Reshaping a nanobody against a Deinococcus DinB family protein

The target was a DinB family protein from Deinococcus. The site combined helices and loops, with aromatic side chains lying alongside histidines and charged residues.

Target sequence: MYSVTMTSTERPAEDPSRPYRIEPDTRHSPQIGALLEMLAYARLTTLQAVQGLSVEQLDATPPGFRNSIGMLLAHIAAVDRVYHWLSFGGRDPFTESIPEFDPYRSGLTMGAEGEPVRGRPLAWYLDELETSRGHTLATLAQRDDAWLASRLSVPGFDFPNHHWAWFHVMEDEVSHRGQIRLLRNIVAPKPAATAE

Starting nanobody: EVQLVESGGGLVQAGGSLRLSCAASGFPVIPSNMGWYRQAPGKQRVVVASIYFIGGTTYSNSVKGRFTISRDNAKNTVYLQMNSLKPEDTAVYYCAKSDSHGIYVGDDEYDYWGQGTQVTVSS

This is the structural model for those sequences.
């Protein structure tokens, strides 16, 4: 269910086709379980899109692009945290000072607020993604389909339901992964193929 | 085509109130990311308040506590209630709308702009 690590460290052989099946186990309500697996798949595609990028490549903003790959990764982590607070924290990160959320404000606002997101290695971004998702998994996996169908309860955010909100976290990540892939083609172009 | 029409500007004395309206037309009529911006003479256009497509709001520090952005989805209209007005609030106020479904929309991500309404706050 979690992100797949693409390292040289040996792991026991696993079924390499497993990520292409949404097969929640019985520890979860059916729709919660399916959603968790969809979130994990979207995350897998994000991690694959950023493999091996250097600090320079993560920071680059080519002409025609507003945001770097690094900023988009920070944003993905921040969006997870916003919906976590709206879903489980009972607080509005837009109007309240929440010290635990404040480190995510630069990612949320894509650099308009908070400390600039530059000069960080890939591992830093991967840790931000893992930490933010860890908070979500600690809470979302404990809920059921009835809660998923219920509306958010934070004033001013109460017309979406939790099912839509967490689908949107996935959908937003997929959209930004598309932007990341476009940026990667520019900042880390593959070498021209040698004739074989 | 989406059009934005601002109204409700005018001359008001310091400490007074005004309510700006921004009527959006065109389809679809779902909540979207919208904002109010202002531009004082000789200055850049800056954000005043934003309302996100799922209902959250943000405010610039200079207006926090005095201004309130709100939405009436049935009328496809966004409002800016401006209370405790100061001479430095004098500006042309613009309504903006984005087709983005992100939880945050930067200043350069708004797709549609109204023509503006003048607000003048006298001493």

Every structure and effect on binding described here was computed rather than measured.

At the start, the binder's CDR2 rested on the target's aromatic residues, including Phe94, Phe157 and Trp164. CDR1 touched target Phe159, and CDR3 reached target Tyr83, Thr109, His168 and Arg66. Each mutant was built on and compared with the reference, the best design so far.

Phe53Trp was strongly disfavored by the calculation. The CDR2 phenylalanine had lain against target Trp164 and His168, and with tryptophan no reliable pose emerged. The larger indole probably did not fit there.

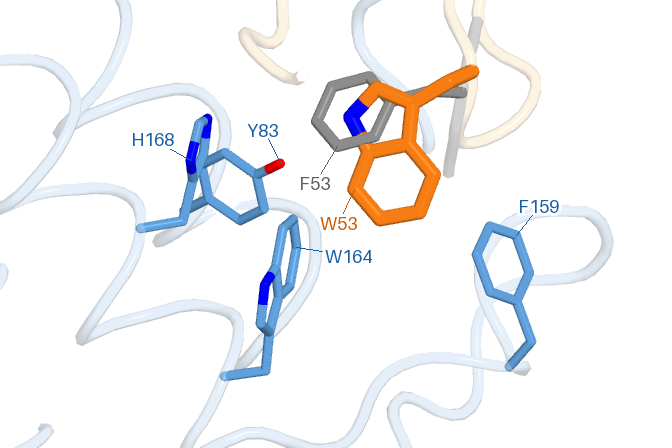
Phe53Trp, with the old side chain gray, the new one orange, and target Trp164 and His168 in blue. Dashes in these pictures mark polar contacts in a single prediction; a bond that most other predictions lack is treated as absent in the text.

The calculation disfavored Tyr104Trp, in CDR3. The ring kept target Thr109 but traded Leu108 for Met110, a small change that did not clearly explain the loss.

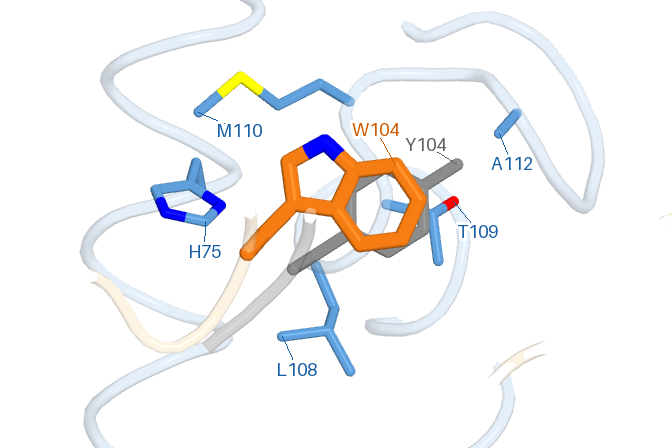
Tyr104Trp beside target Leu108, Thr109 and Met110.

Ile54Asp/Ile103Leu/Asp108Gly was heavily disfavored, and the binder could not be placed with confidence. Its Ile54 had sat among target Tyr83, Phe157, Pro160 and Trp164, its Ile103 against target Val82, Tyr83 and Phe94, and its Asp108 in a salt bridge with target Arg66. Burying a carboxylate at 54 was a likely cost, though the swaps were not separated.

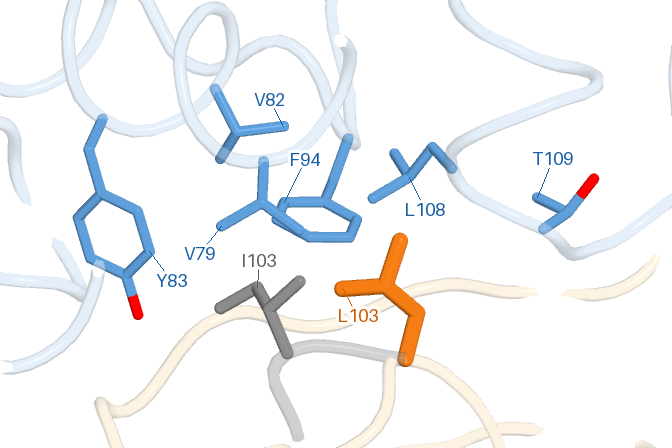
Ile103Leu laid onto the earlier pose, near target Val82, Tyr83 and Phe94.

Phe53Leu/Gly56Tyr/Gly106Ser came out disfavored. In a shifted pose, Leu53 left target Trp164 and His168 for Phe157 and Phe159. The new Tyr56 met target Phe94 and hydrogen-bonded to Glu113, and Ser106 reached target Arg66. Binder Ile54 exchanged target Tyr83 and Pro160 for Leu86 and Phe94, so the added contacts apparently did not repay unseating CDR2.

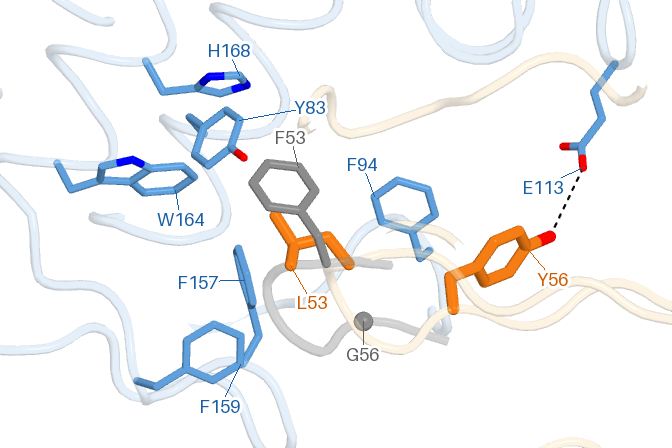
Phe53Leu and Gly56Tyr among target Phe94, Glu113, Phe157 and Trp164.

Thr58Tyr/Gly102Asp/Tyr104Trp was favored and became the reference. Position 58 gave up target Phe94 and only grazed Glu113, while Trp104 held target Leu108 and Thr109. The new Asp102 hydrogen-bonded to target His176, despite the like charge of target Asp172 nearby. Since Tyr104Trp alone had been disfavored, the gain presumably came from the other swaps or from the combination.

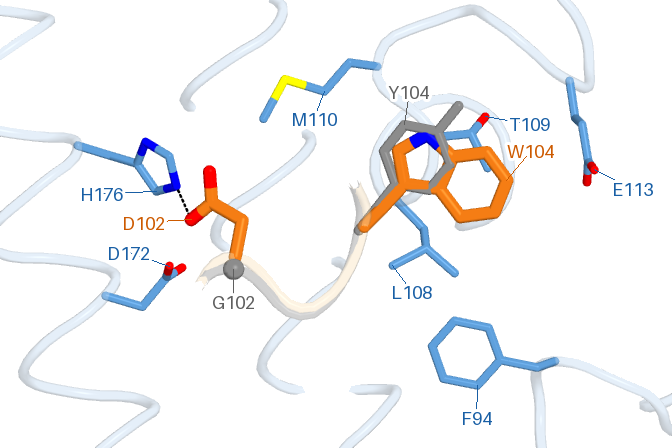
Tyr104Trp and Gly102Asp with target Leu108, Thr109, Asp172 and His176.

Gly56Val was sharply disfavored. The CDR2 glycine had brushed target Gly156 and Phe157; valine leaned on target Phe94, which binder Tyr52 no longer touched. A side chain branched so near the backbone may have strained the loop.

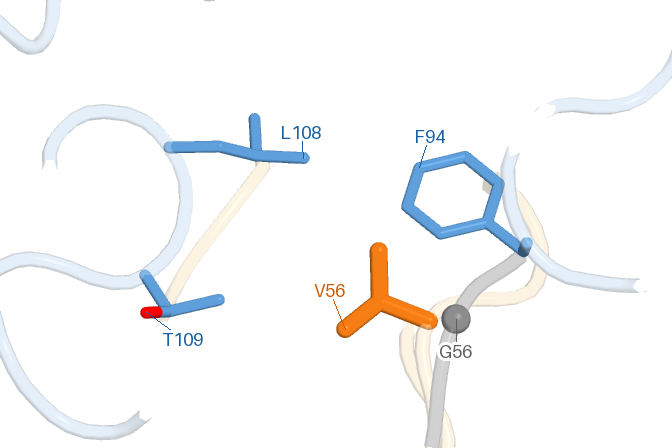
Gly56Val near target Phe94, with the old binder laid onto the new pose.

Pro31Phe/Tyr58Thr/Trp104Tyr was disfavored by the calculation. In CDR1, Phe31 touched target Phe159 as proline had. The restored Thr58 regained target Phe94, and Tyr104 added target Met110 and a hydrogen bond to the Thr109 backbone. These contacts offered no evident reason for the decline.

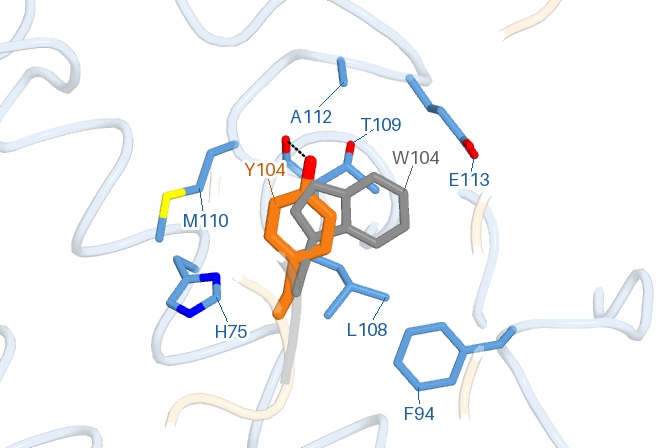
Trp104Tyr against target Leu108, Thr109 and Met110.

The calculation strongly disfavored Gly56Val/Asp102Tyr/Asp108Tyr. In CDR3, Tyr102 lay on target Ser175 and His176, its hydrogen bond now going to the serine, and Tyr108 met target Arg66 and bonded to Asn67. Val56 touched target Phe94 and Phe157, but binder Tyr52, Ile103 and Glu109 lost target Phe94, Val82 and Arg66, respectively. The valine, already costly alone, may have been enough to explain this.

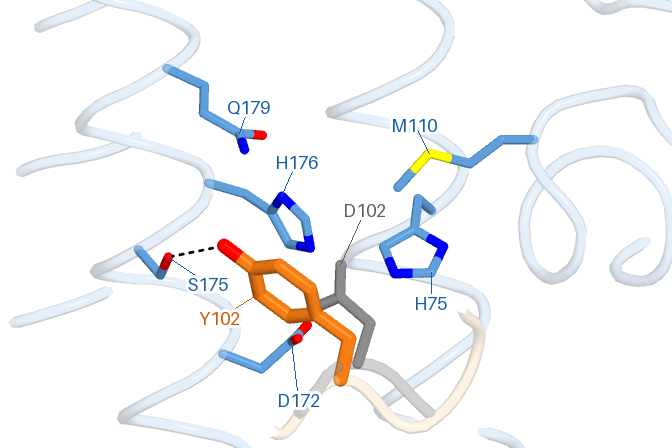
Asp102Tyr beside target Asp172, Ser175 and His176.

Ile54Phe/Gly56Ala/Trp104Tyr was disfavored by a wide margin and gave no dependable pose. A rigid phenyl ring may have crowded the space between target Tyr83, Phe157 and Trp164 that isoleucine had filled, although the methyl added at 56 or the smaller ring at 104 could have contributed.

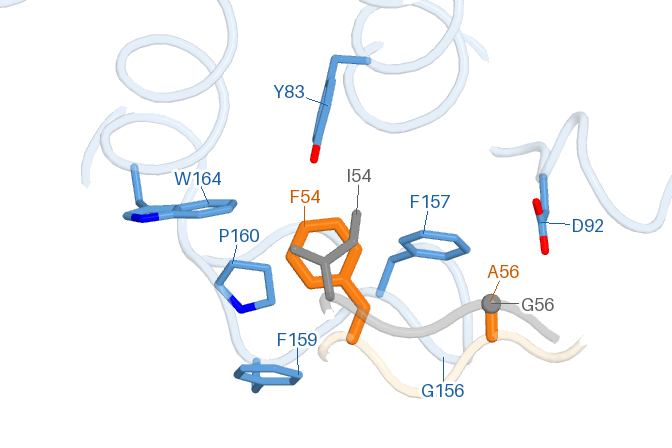
Ile54Phe and Gly56Ala among target Tyr83, Phe157, Pro160 and Trp164.

Gly56Met/Thr57Arg/Ile103Glu was favored, and all three swaps were carried forward. The flexible, unbranched Met56 spanned target Phe94 and Phe157, while Arg57, like threonine, only skimmed target Phe94 and Thr95. Where isoleucine had offered only nonpolar contact, Glu103 lay against target Val79 and hydrogen-bonded to Tyr83 and His168, which plausibly offset its closeness to target Asp172. Binder Ile54 also gained target Phe159, and binder Trp104 gained target Met110 and a bond to the Thr109 backbone.

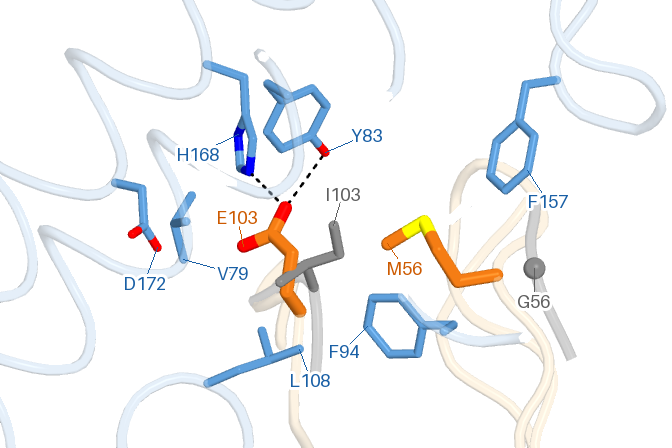
Ile103Glu and Gly56Met with target Tyr83, Phe94, Phe157 and His168.

Ile54Asp/Met56Phe/Trp104Val proved heavily disfavored, with no trustworthy pose. The swaps put a charge into Ile54's hydrophobic seat, a stiff ring where methionine had met target Phe94 and Phe157, and a short side chain where tryptophan had covered target Thr109, Met110 and Ala112. Both Asp54 mutants had now lost their pose, which cast suspicion on that swap without isolating it.

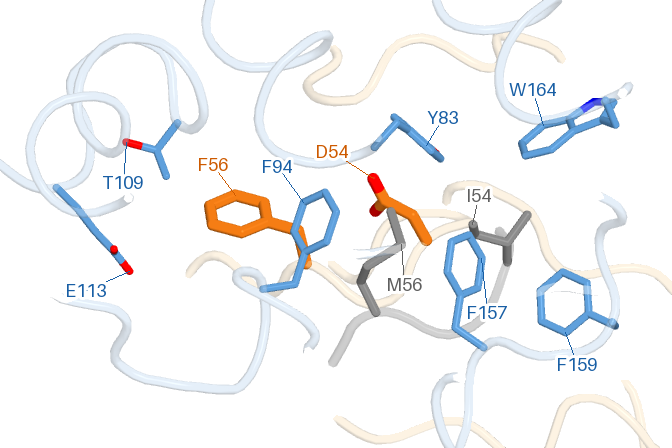
Ile54Asp and Met56Phe near target Tyr83, Phe94, Phe157 and Trp164.

The calculation favored Tyr52Met, which joined the reference. Tyrosine had rested on target Phe94, whereas methionine made no lasting target contact. Its CDR2 neighbors gained instead: Met56 reached target Tyr83, and Tyr58 settled on target Phe94 and Thr109, though binder Glu103 lost its packing against target His168. Removing the ring seemingly gave those neighbors room.

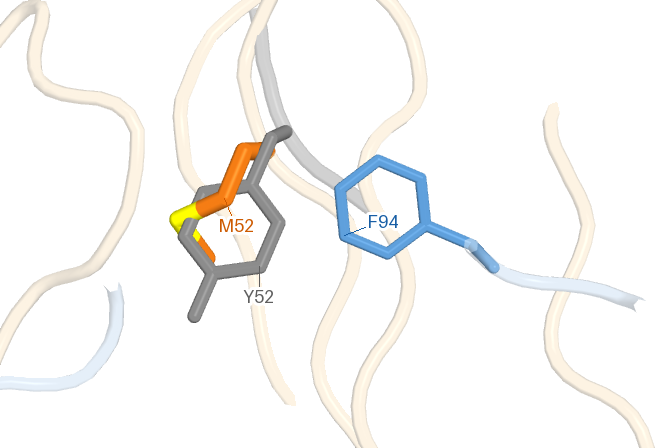
Tyr52Met beside target Phe94.

Gly55Leu/Tyr58Leu/Asp102Asn was strongly disfavored. Where glycine had hardly touched, Leu55 pushed in among target Tyr83, Leu86, Phe94 and Phe157, and the pose moved. Leu58 left target Phe94 and Thr109 for Glu113, and Asn102 merely grazed target Arg66. Binder Ile30 replaced Pro31 on target Phe159, while binder Phe53 and Ile54 lost target Trp164 and Tyr83, respectively. Bulk at 55 may have levered them off.

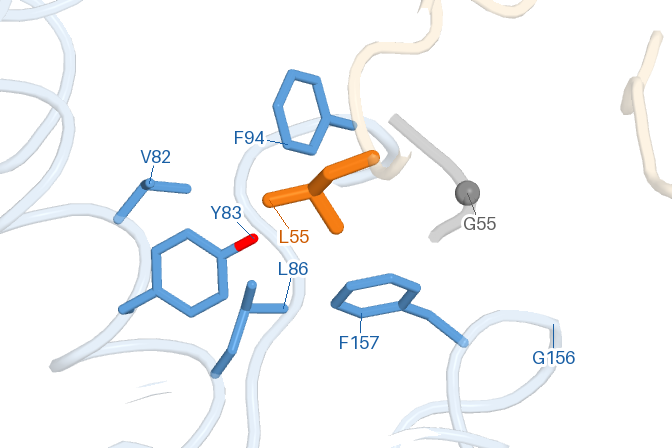
Gly55Leu among target Tyr83, Leu86, Phe94 and Phe157.

On its own, Glu103Met was disfavored by a large margin. Methionine made broad contact with target Val79, Val82, Tyr83, Phe94 and Leu108, but the hydrogen bonds to target Tyr83 and His168 were gone. Binder Met56 also lost target Tyr83, and Tyr58 lost target Phe94. This largely hydrophobic pocket appeared to reward a partner for its polar groups more than extra nonpolar surface.

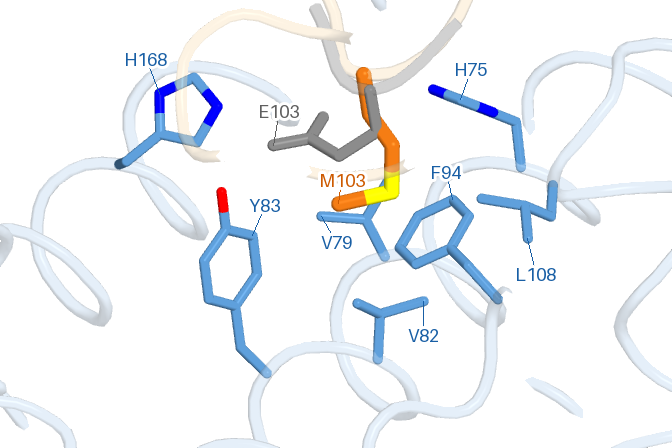
Glu103Met with target Val79, Tyr83, Leu108 and His168.

Pro31Val was essentially neutral and was not kept. Valine touched target Phe159 as proline had, and binder Glu103 regained packing against target His168. Either small nonpolar residue seemed to serve.

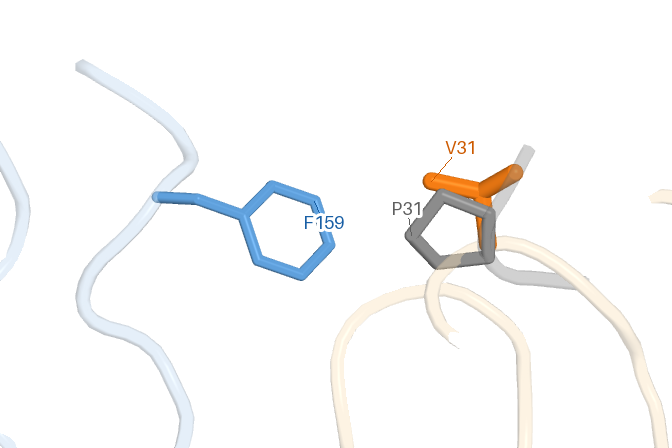
Pro31Val against target Phe159.

Arg57Leu/Asp102Ser/Gly106Glu was sharply disfavored by the calculation. In the reference, Arg57 had come to form a salt bridge with target Asp92; leucine touched target Thr95 instead, and binder Tyr58 lost target Phe94 and Thr109. Ser102 removed a like charge beside target Asp172, and Glu106 paired with target Arg66 and bonded to Asn67, but these CDR3 changes apparently could not make up for the CDR2 losses.

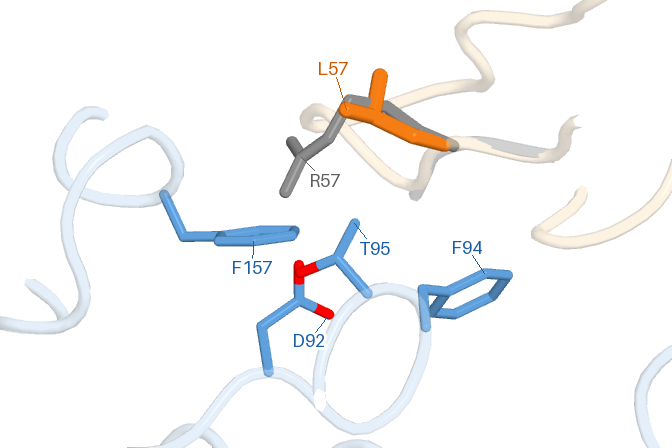
Arg57Leu near target Asp92, Phe94 and Thr95.

The best design overall was Tyr52Met/Gly56Met/Thr57Arg/Thr58Tyr/Gly102Asp/Ile103Glu/Tyr104Trp. The calculation strongly favored it over the start, and its interface was predicted with confidence.

Final nanobody: EVQLVESGGGLVQAGGSLRLSCAASGFPVIPSNMGWYRQAPGKQRVVVASIMFIGMRYYSNSVKGRFTISRDNAKNTVYLQMNSLKPEDTAVYYCAKSDSHDEWVGDDEYDYWGQGTQVTVSS

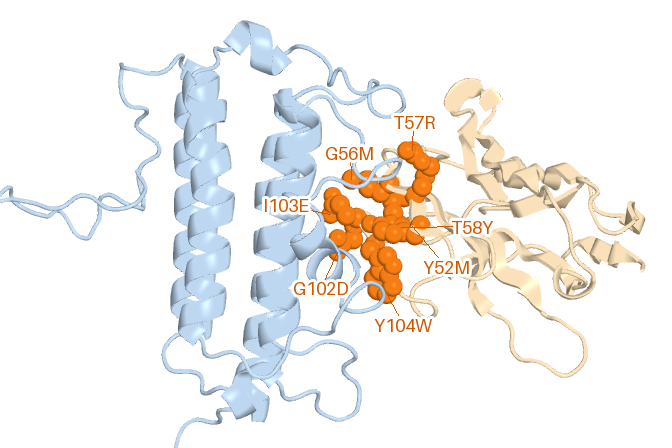
The final complex, with the target pale blue, the binder pale orange and side chains changed from the start as orange spheres.

Taken together, the predictions favored a closely fitted hydrophobic CDR2: Phe53 on target Trp164 and His168, Ile54 in the aromatic cluster, and a flexible Met56 across target Tyr83, Phe94 and Phe157. They preferred methionine to tyrosine at binder position 52, with Tyr58 covering target Phe94 and Arg57 pairing with target Asp92. In CDR3 the clearest preference was for a hydrogen-bond acceptor, Glu103, facing target Tyr83 and His168. An aromatic ring at 104, Asp102, and Asp108 opposite target Arg66 accompanied it on weaker evidence, and a small nonpolar residue sufficed at 31.

The predictions argued against tryptophan at binder position 53, valine at 56 and methionine at 103 and, from combined swaps only, against charge or a ring at 54 and bulk at 55. Added contacts were a poor guide whenever they displaced the CDR2 anchors or cost the hydrogen bonds at 103.